A nanobody against an anti-sigma factor antagonist

The binder covers a mostly helical surface on the anti-sigma factor antagonist of Baekduia soli, where leucines and a methionine lie among polar and charged side chains. All structures and binding outcomes here are computed predictions, not measurements.

Target sequence: MPPVSRPPASEPFRIDARPRAGGATVLAVAGEVDLVSAPELAAAIAAAGGGPVVVDLSEVVFMDSSGLNVILQATRSARAEGWSFAVAPQLSEPVARLFELTAMDGYLPFDGRA

Starting nanobody: EVQLVESGGGTVQPGGSLRLSCEVSGTFFSVMRAGWDRQAPGKQRELVATINIFDLIKYADSVKGRFAISRDKDKNTVYLEMNNLKPEDTAVYYCDVRTLNPRTEEPSHSWGQGTQVTVSS

Structure prediction before any mutation:
């Protein structure tokens, strides 16, 4: 009998900061963005100041309202303070579903859109 | 599973006001987004207004400044205040609710039965 395959207990939460042409910083986020990890994402966004910030959520396997709130607050802060914040358009399925359920996809700035 | 109870609506003269209500009830649900669609005779259903869990609101251009959506979190009720009503606002208005079951994480999309609003001179 082959062993029952189960998903990993968790994908490790991580953020990789990468420079991009035009002075932007891309924050590639992986794993689960929830109450525990959301503060780390908020801190990474704040620390990437001085240029445009793009958050790439394509490797996020789970997001709840805590994670979504970080994205919302970054959007509001960037607009209020005059810096550039956007979400990379390729979303993981869980994130895309959450954005659709909350109608956030019509509110959030996506990189490469007008 | 959730149940929607709509109320409000009726017939008013141009310039009049109405208030629609939609109460959401059931077990094991979180309202992720709620709002109103409308459908006039011979026309496609269109979005009128939505409000989400962060109180972010979106209106159709045709109703901005005249309609106001709000919610009462304690009563799980969504309201649409409709002011300065015009004949083109005549339609059936449907409460449109999206929920998530916090135990199963299953999404659900529910519509009300519809409430007639008639604006006639």
């Amino acid at each position: 009998m082959p062993p029952v395959s189960r998903p990993p207990a968790s994908e490790p939460f991580r953020i990789d900061a990468r420079p991009r042409a035009g002075g932007a910083t891309v924050l590639a986020v992986a794993g689960e963005v929830d109450l525990v990890s959301a503060p780390e994402l908020a801190a990474a966004i704040a620390a990437a100041g001085g240029g445009p910030v793009v958050v790439d959520l394509s490797e996020v396997v789970f997001m709840d309202s805590s994670g979504l709130n970080v994205i919302l607050q970054a959007t509001r802060s960037a607009r209020a303070e005059g810096w550039s914040f956007a979400v990379a358009p390729q979303l993981s399925e869980p994130v895309a579903r959450l954005f659709e359920l909350t109608a956030m996809d019509g509110y959030l700035p996506f990189d490469g859109r007008a | 599973e959730v149940q929607l109870v709509e109320s409000g609506g009726g017939t008013v003269q141009p310039g009049g006001s109405l208030r629609l209500s939609c109460e959401v009830s059931g077990t094991f649900f979180s309202v992720m987004r709620a709002g109103w669609d409308r459908q006039a005779p011979g026309k496609q259903r269109e979005l009128v207004a939505t409000i989400n869990i962060f109180d972010l609101i979106k209106y159709a251009d045709s109703v901005k400044g005249r309609f106001a959506i709000s919610r009462d979190k304690d009563k799980n009720t969504v309201y649409l205040e409709m002011n300065n009503l015009k004949p083109e606002d005549t339609a059936v208005y449907y409460c449109d609710v999206r929920t998530l079951n916090p135990r199963t994480e299953e999404p659900s999309h529910s519509w009300g039965q519809g409430t007639q609003v008639t604006v006639s001179s």

Numbering is sequential along each chain, with no antibody scheme applied. At the start, the binder's CDR1 rests Met32 on target Leu101 and Thr102, while Arg33 reaches target Glu100 and Ala103. In CDR2, Asn52 and Ile53 meet target Thr102, and Phe54 and Leu56 cover a largely hydrophobic patch around target Met104. In CDR3, Arg98 forms a salt bridge with target Glu100 and joins Pro107 against target Leu101. Each step mutates the working design, meaning the best binder so far.

We begin with p.Arg33Val/p.Leu56Ile, for which we'd expect far weaker binding than the starting design's. Binder Arg33 hydrogen-bonds to the backbone of target Glu100 and touches Ala103, while binder Leu56 lies against target Met104 and Tyr107. The variant has no reliable placement. Valine cannot make that hydrogen bond, and both replacements branch close to the backbone, but we cannot apportion the blame.

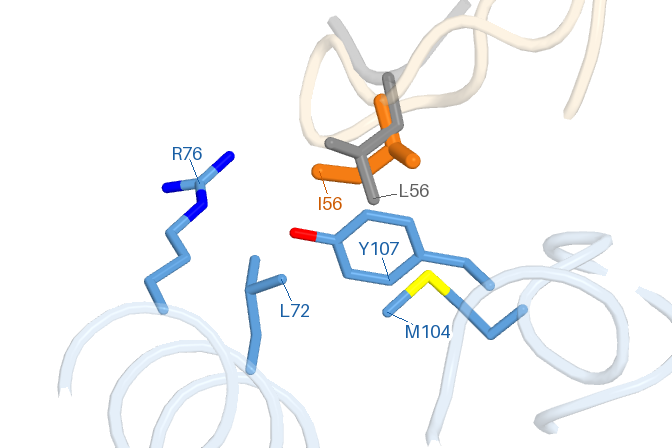
Binder p.Leu56Ile near target Leu72, Arg76, Met104 and Tyr107, with the old side chain gray, the new one orange and target residues blue. Dashes in these pictures mark polar contacts in a single prediction; the text goes by what most predictions agree on, which may be fewer bonds.

Given p.Arg33Ile alone, the model expects greatly diminished binding. No dependable complex emerges, so a change at this CDR1 position is enough to upset the interface. Isoleucine gives up arginine's bond to target Glu100, and its beta-branched shape may sit poorly beside target Ala103.

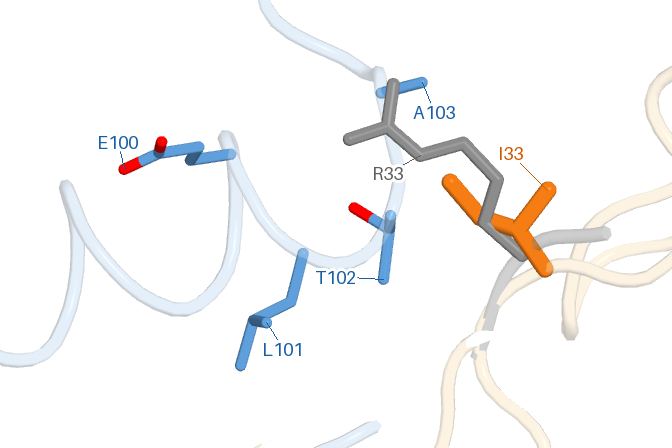
Binder p.Arg33Ile beside target Glu100, Leu101, Thr102 and Ala103.

The predicted effect of p.Arg33Pro is strongly affinity-reducing. Arginine's contacts with target Glu100 and Ala103 give way to an uncertain pose. Proline has no backbone NH and restricts the chain's geometry, which could distort the end of CDR1.

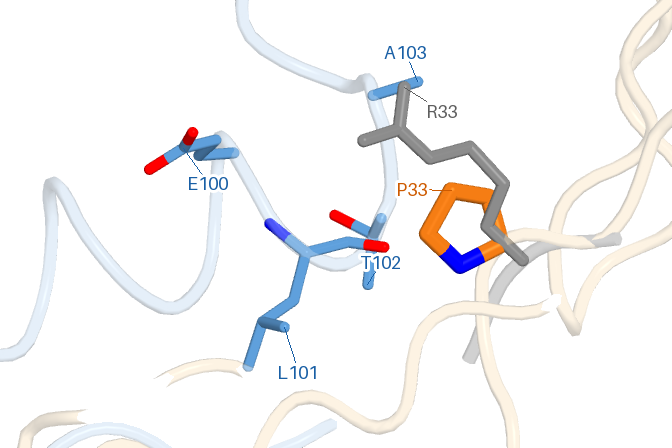
Binder p.Arg33Pro overlaid on the working design, with target Glu100 to Ala103.

Of the working design and p.Arg33Ser/p.Asn52Ser, the better predicted binder is the working design, by far. Binder Asn52 in CDR2 touches target Thr102 and hydrogen-bonds to its backbone, just along the chain from the bond Arg33 makes. Serine may be too short for either job, and the variant cannot be placed with confidence.

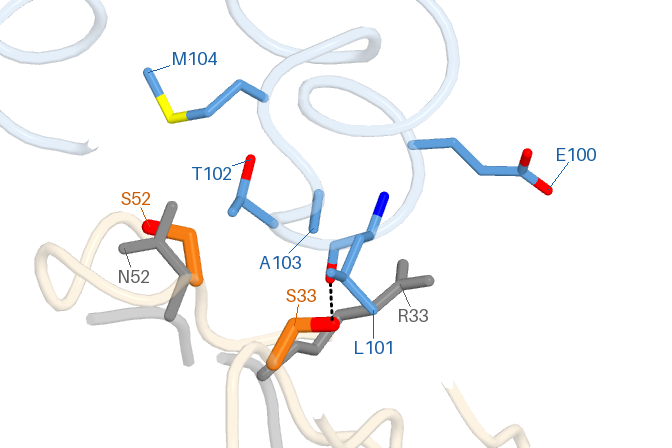
Binder p.Arg33Ser/p.Asn52Ser beside target Glu100 to Met104.

The pair p.Ile53Ser/p.Pro107Glu is predicted to disfavor binding heavily. Binder Ile53 leans on target Thr102 and binder Pro107 on target Leu101, and after the swap no trustworthy pose remains. Both mutations make a nonpolar contact polar, and a charged glutamate is plausibly a poor neighbor for leucine. The starting design stays in place.

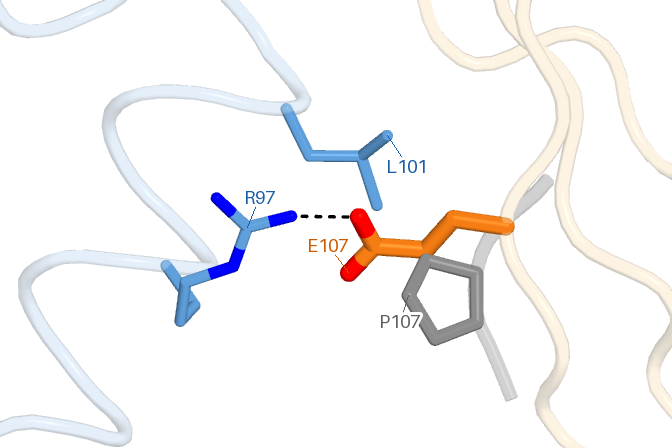
Binder p.Pro107Glu with target Arg97 and Leu101.

The sequence containing p.Ile53Gln is predicted to bind more loosely. Binder residue 53 trades its packing on target Thr102 for a hydrogen bond to target Ser65, and binder Arg33 picks up contact with target Leu101. A new hydrogen bond need not be a net gain, perhaps because both partners must give up water to form it.

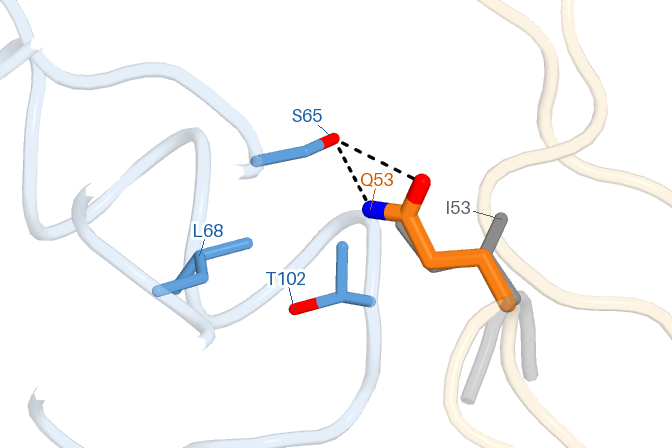
Binder p.Ile53Gln among target Ser65, Leu68 and Thr102.

For p.Asn52Thr/p.Leu100Val, we'd expect much weaker binding than the working design's. Binder Leu100 in CDR3 only grazes target Leu101, whereas Asn52 holds the backbone of target Thr102. The variant finds no convincing pose. Threonine may not reach as the asparagine amide does, though the valine could also contribute.

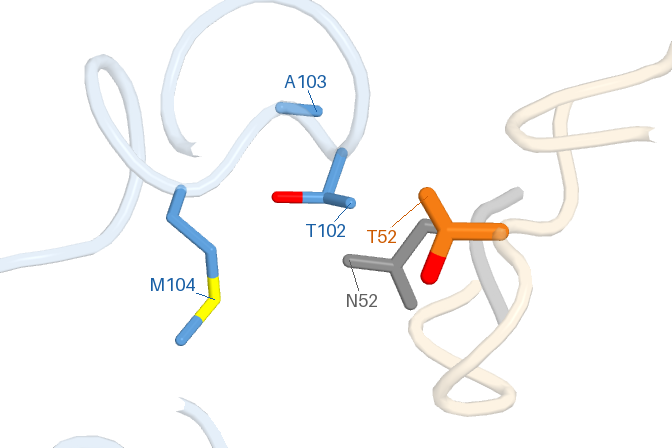
Binder p.Asn52Thr near target Thr102, Ala103 and Met104.

Given p.Arg33Leu/p.Glu105Asn, the model expects improved binding, and this variant becomes the working design. Leu33 keeps the contact with target Ala103 but cannot bond to the Glu100 backbone. Binder Arg98 now does so, in place of its salt bridge, while binder Asn52 and Ile53 stop packing against target Thr102. In CDR3, Glu105 brushes target Phe62 and Arg97, and its replacement brushes only Phe62.

Arginine's hydrogen bond is therefore dispensable in this setting. Leucine branches farther from the backbone than isoleucine and may fit better, but the asparagine arrives with it, so neither earns the credit alone.

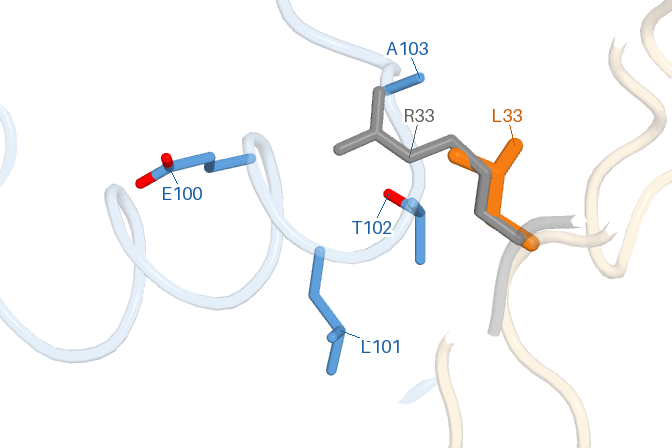
Binder p.Arg33Leu beside target Glu100, Leu101, Thr102 and Ala103.

We annotate p.Phe54Thr/p.Arg98Glu as sharply affinity-reducing in the prediction. Binder Phe54 covers target Leu68, Asn69, Leu72 and Met104, and binder Arg98 engages target Glu100 and Leu101. With no reliable pose for the variant, we can suggest two causes: threonine offers little hydrophobic surface, and glutamate brings a like charge toward target Glu100.

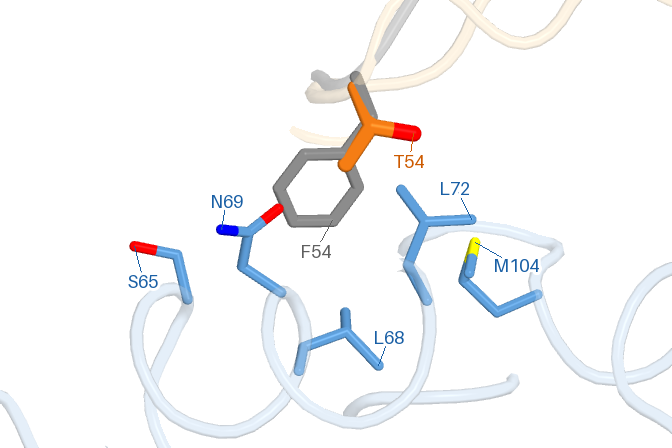
Binder p.Phe54Thr overlaid on the working design, with target Ser65, Leu68, Asn69, Leu72 and Met104.

Between p.Leu100Tyr/p.Arg103Asp and the working design, the prediction strongly prefers the working design. Both sites lie in CDR3, where Leu100 now rests on target Leu101 and Arg103 has no lasting contact. The variant's placement is uncertain. Tyrosine may crowd the target leucine, or the charge reversal may alter the loop.

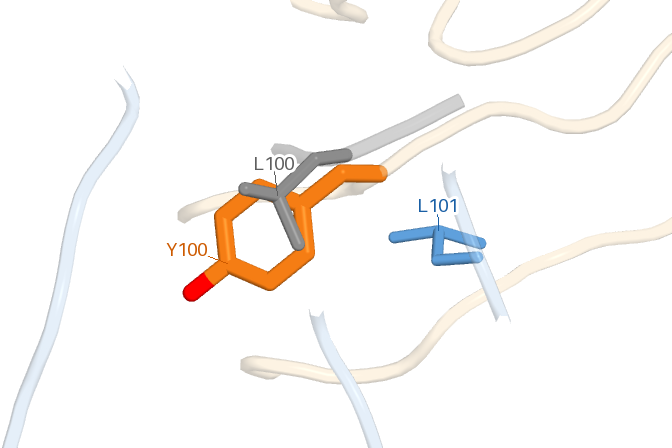
Binder p.Leu100Tyr next to target Leu101.

Introducing p.Leu33Phe/p.Leu56Asp greatly disfavors predicted binding. Binder Leu33 sits on target Ala103 and Leu56 on target Met104 and Tyr107, but the variant has no credible pose. An aromatic ring may be too bulky at the first site, and aspartate would be costly to bury at the second.

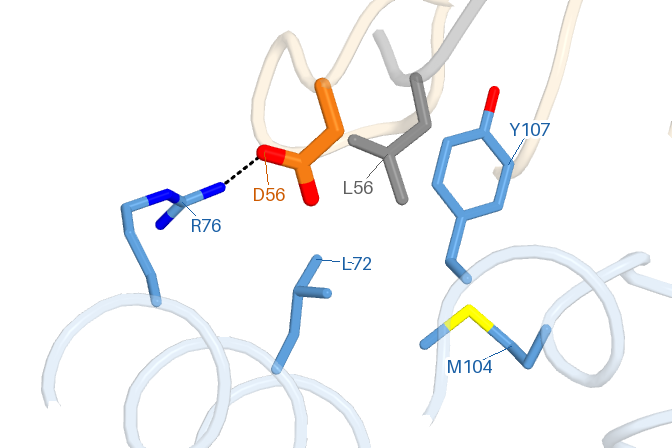
Binder p.Leu56Asp near target Leu72, Arg76, Met104 and Tyr107.

With p.Leu33Pro, the nanobody is expected to bind far more loosely. Leucine's contact with target Ala103 gives way to an unresolved complex. Proline has now fared badly in place of both arginine and leucine, consistent with a backbone that cannot accommodate its ring.

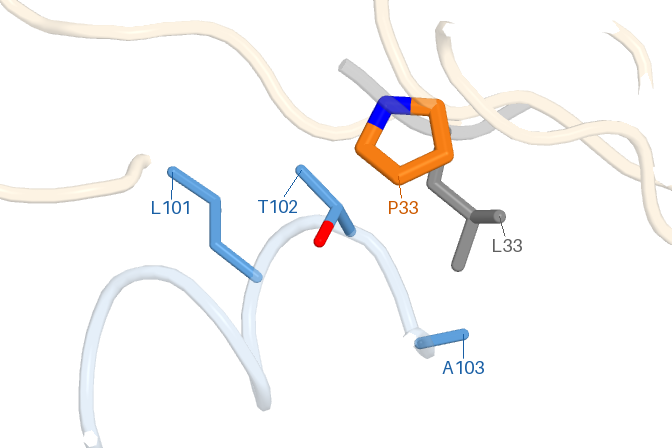
Binder p.Leu33Pro overlaid on the working design, with target Leu101, Thr102 and Ala103.

For p.Leu33Tyr/p.Lys58Arg, we'd expect weaker binding than the working design's. Tyr33 touches target Thr102 as well as the Ala103 that leucine covers, while CDR2 position 58 makes no steady contact as lysine or arginine. A ring can evidently fit at 33, but the wider contact brings no overall gain, and the contacts do not explain the loss.

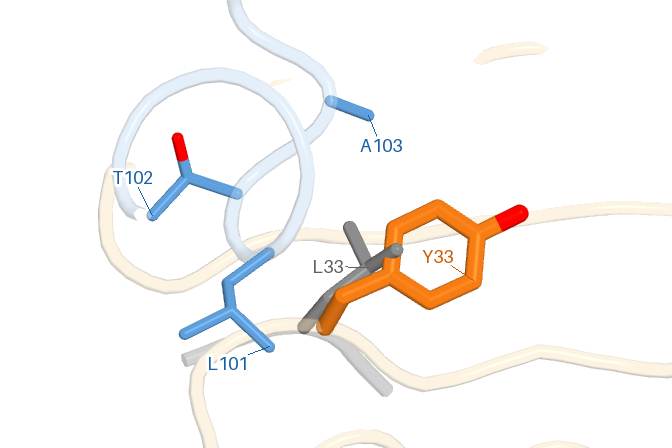
Binder p.Leu33Tyr against target Leu101, Thr102 and Ala103.

Given p.Phe54Ile/p.Pro102Ile, the model expects improved binding, and both mutations are carried forward. Ile54 keeps phenylalanine's partners, target Leu68, Asn69, Leu72 and Met104, and adds Ser65. Position 102 in the binder's CDR3 has no steady contact before or after. Elsewhere, binder Asn52 packs against target Thr102 again and the backbone of binder Asn105 hydrogen-bonds to target Arg97, while binder Leu56 leaves target Met104 and binder Arg98 leaves target Leu101.

The patch evidently does not require an aromatic ring. Isoleucine may nestle into it better, or removing the proline may let CDR3 settle; this step cannot separate the two.

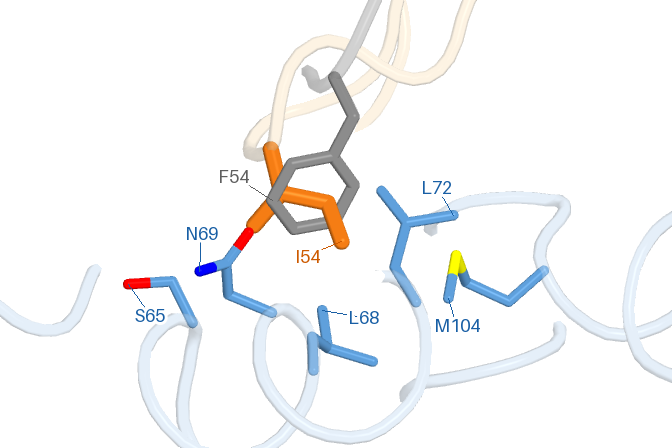
Binder p.Phe54Ile among target Ser65, Leu68, Asn69, Leu72 and Met104.

The computed effect of p.Ser30Leu/p.Leu56Tyr is strongly affinity-reducing. In CDR1, Ser30 has no steady partner and leucine merely skims target Ser65. Binder Leu56 lies on target Leu72 and Tyr107, whereas Tyr56 meets Thr75, Arg79 and Tyr107, with the nanobody in a different pose. The larger ring may not fit leucine's place.

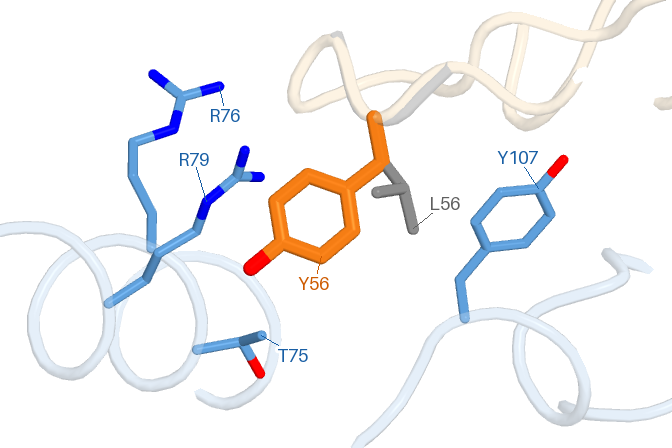
Binder p.Leu56Tyr with the designs overlaid, near target Thr75, Arg76, Arg79 and Tyr107.

Of p.Leu33Tyr/p.Asn52Glu and the working design, the latter is much the better predicted binder. Leu33 touches target Ala103 and Asn52 bonds to the backbone of target Thr102; the variant cannot be positioned reliably. Tyr33 allowed a pose earlier, so suspicion falls on glutamate, which cannot donate a hydrogen bond as asparagine can, although the background has changed too.

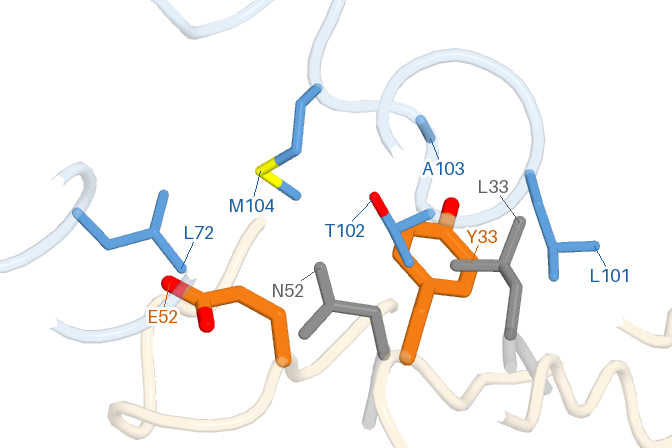
Binder p.Leu33Tyr/p.Asn52Glu with target Leu72 and Leu101 to Met104.

The single mutation p.Lys58Tyr is predicted to favor binding, and it enters the working design. Here the credit is unambiguous, yet neither lysine nor tyrosine at this CDR2 position makes steady contact with the target. The contacts offer no explanation, though an indirect effect on the binder's own structure is possible.

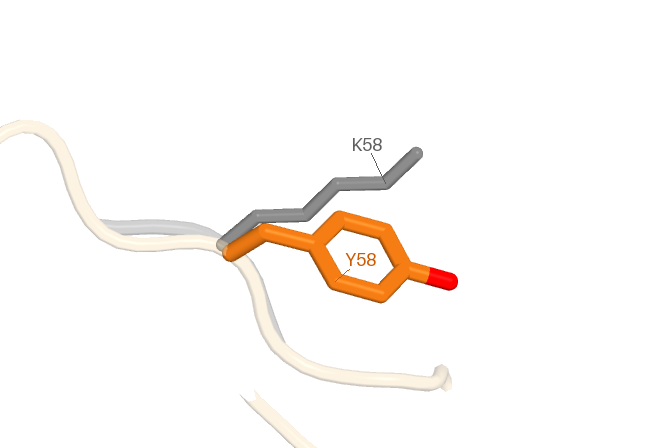
Binder p.Lys58Tyr, with no target residue close enough to be drawn.

The sequence containing p.Leu100Arg is predicted to bind much more loosely. Binder Leu100 only lightly touches target Leu101, yet arginine leaves the complex without a dependable pose. Since variants with valine and tyrosine here also fared badly, leucine may help shape CDR3 more than its slight contact suggests.

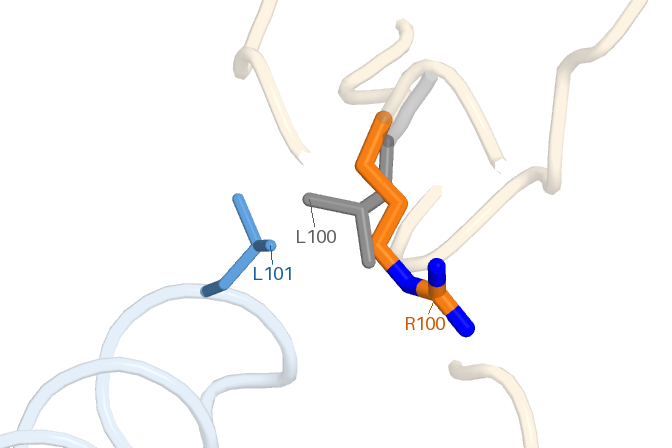
Binder p.Leu100Arg overlaid on the working design, beside target Leu101.

For p.Leu33Ala/p.Leu56Met, we'd expect far weaker binding than the working design's. Met56 retains leucine's contacts with target Leu72 and Tyr107, but Ala33 loses target Ala103 and only grazes Thr102. The pose shifts, and binder Ile54 parts from target Asn69. Alanine may be too small to support this side of the interface, though methionine is not cleared.

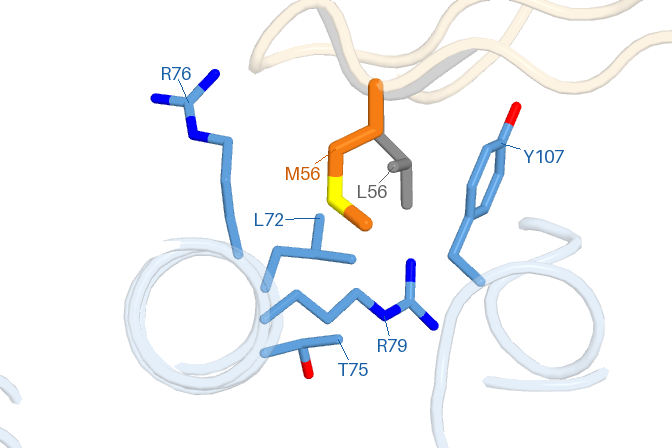
Binder p.Leu56Met with the designs overlaid, near target Leu72, Thr75, Arg76, Arg79 and Tyr107.

The best design overall carries p.Arg33Leu/p.Phe54Ile/p.Lys58Tyr/p.Pro102Ile/p.Glu105Asn. It is predicted to bind far better than the start, with a confidently modelled interface.

Final nanobody: EVQLVESGGGTVQPGGSLRLSCEVSGTFFSVMLAGWDRQAPGKQRELVATINIIDLIYYADSVKGRFAISRDKDKNTVYLEMNNLKPEDTAVYYCDVRTLNIRTNEPSHSWGQGTQVTVSS

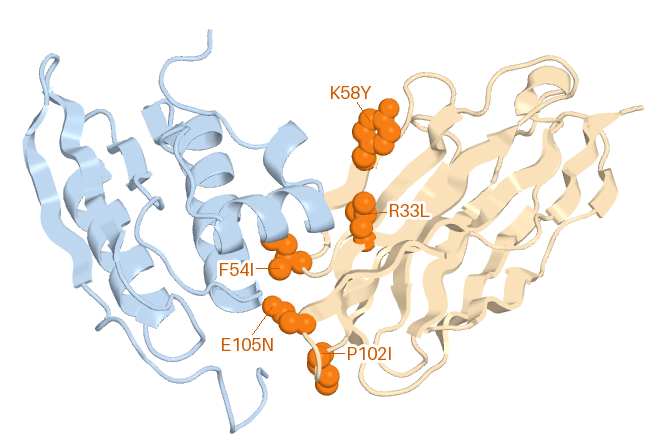
The whole final complex, target pale blue and binder pale orange, with side chains that differ from the start as orange spheres.

For this target, the predictions favor medium-sized nonpolar side chains supported by hydrogen bonds to its backbone. Binder Ile54 covers target Ser65, Leu68, Asn69, Leu72 and Met104, with binder Leu56 alongside on target Leu72 and Tyr107. Binder Leu33 rests on target Ala103, and binder Met32 and Pro107 cover target Leu101. Binder Asn52 and Arg98 supply the hydrogen bonds, to the backbone of target Thr102 and Glu100 respectively. The predictions also favor Tyr58, for reasons the contacts do not reveal.

They argue most directly against isoleucine or proline at binder position 33, glutamine at 53 and arginine at 100. With less certainty, because the mutations came in pairs, they discourage very small or aromatic residues at 33, replacing Asn52 or Leu56, a small polar residue at 54, and acidic residues at 98 or 107.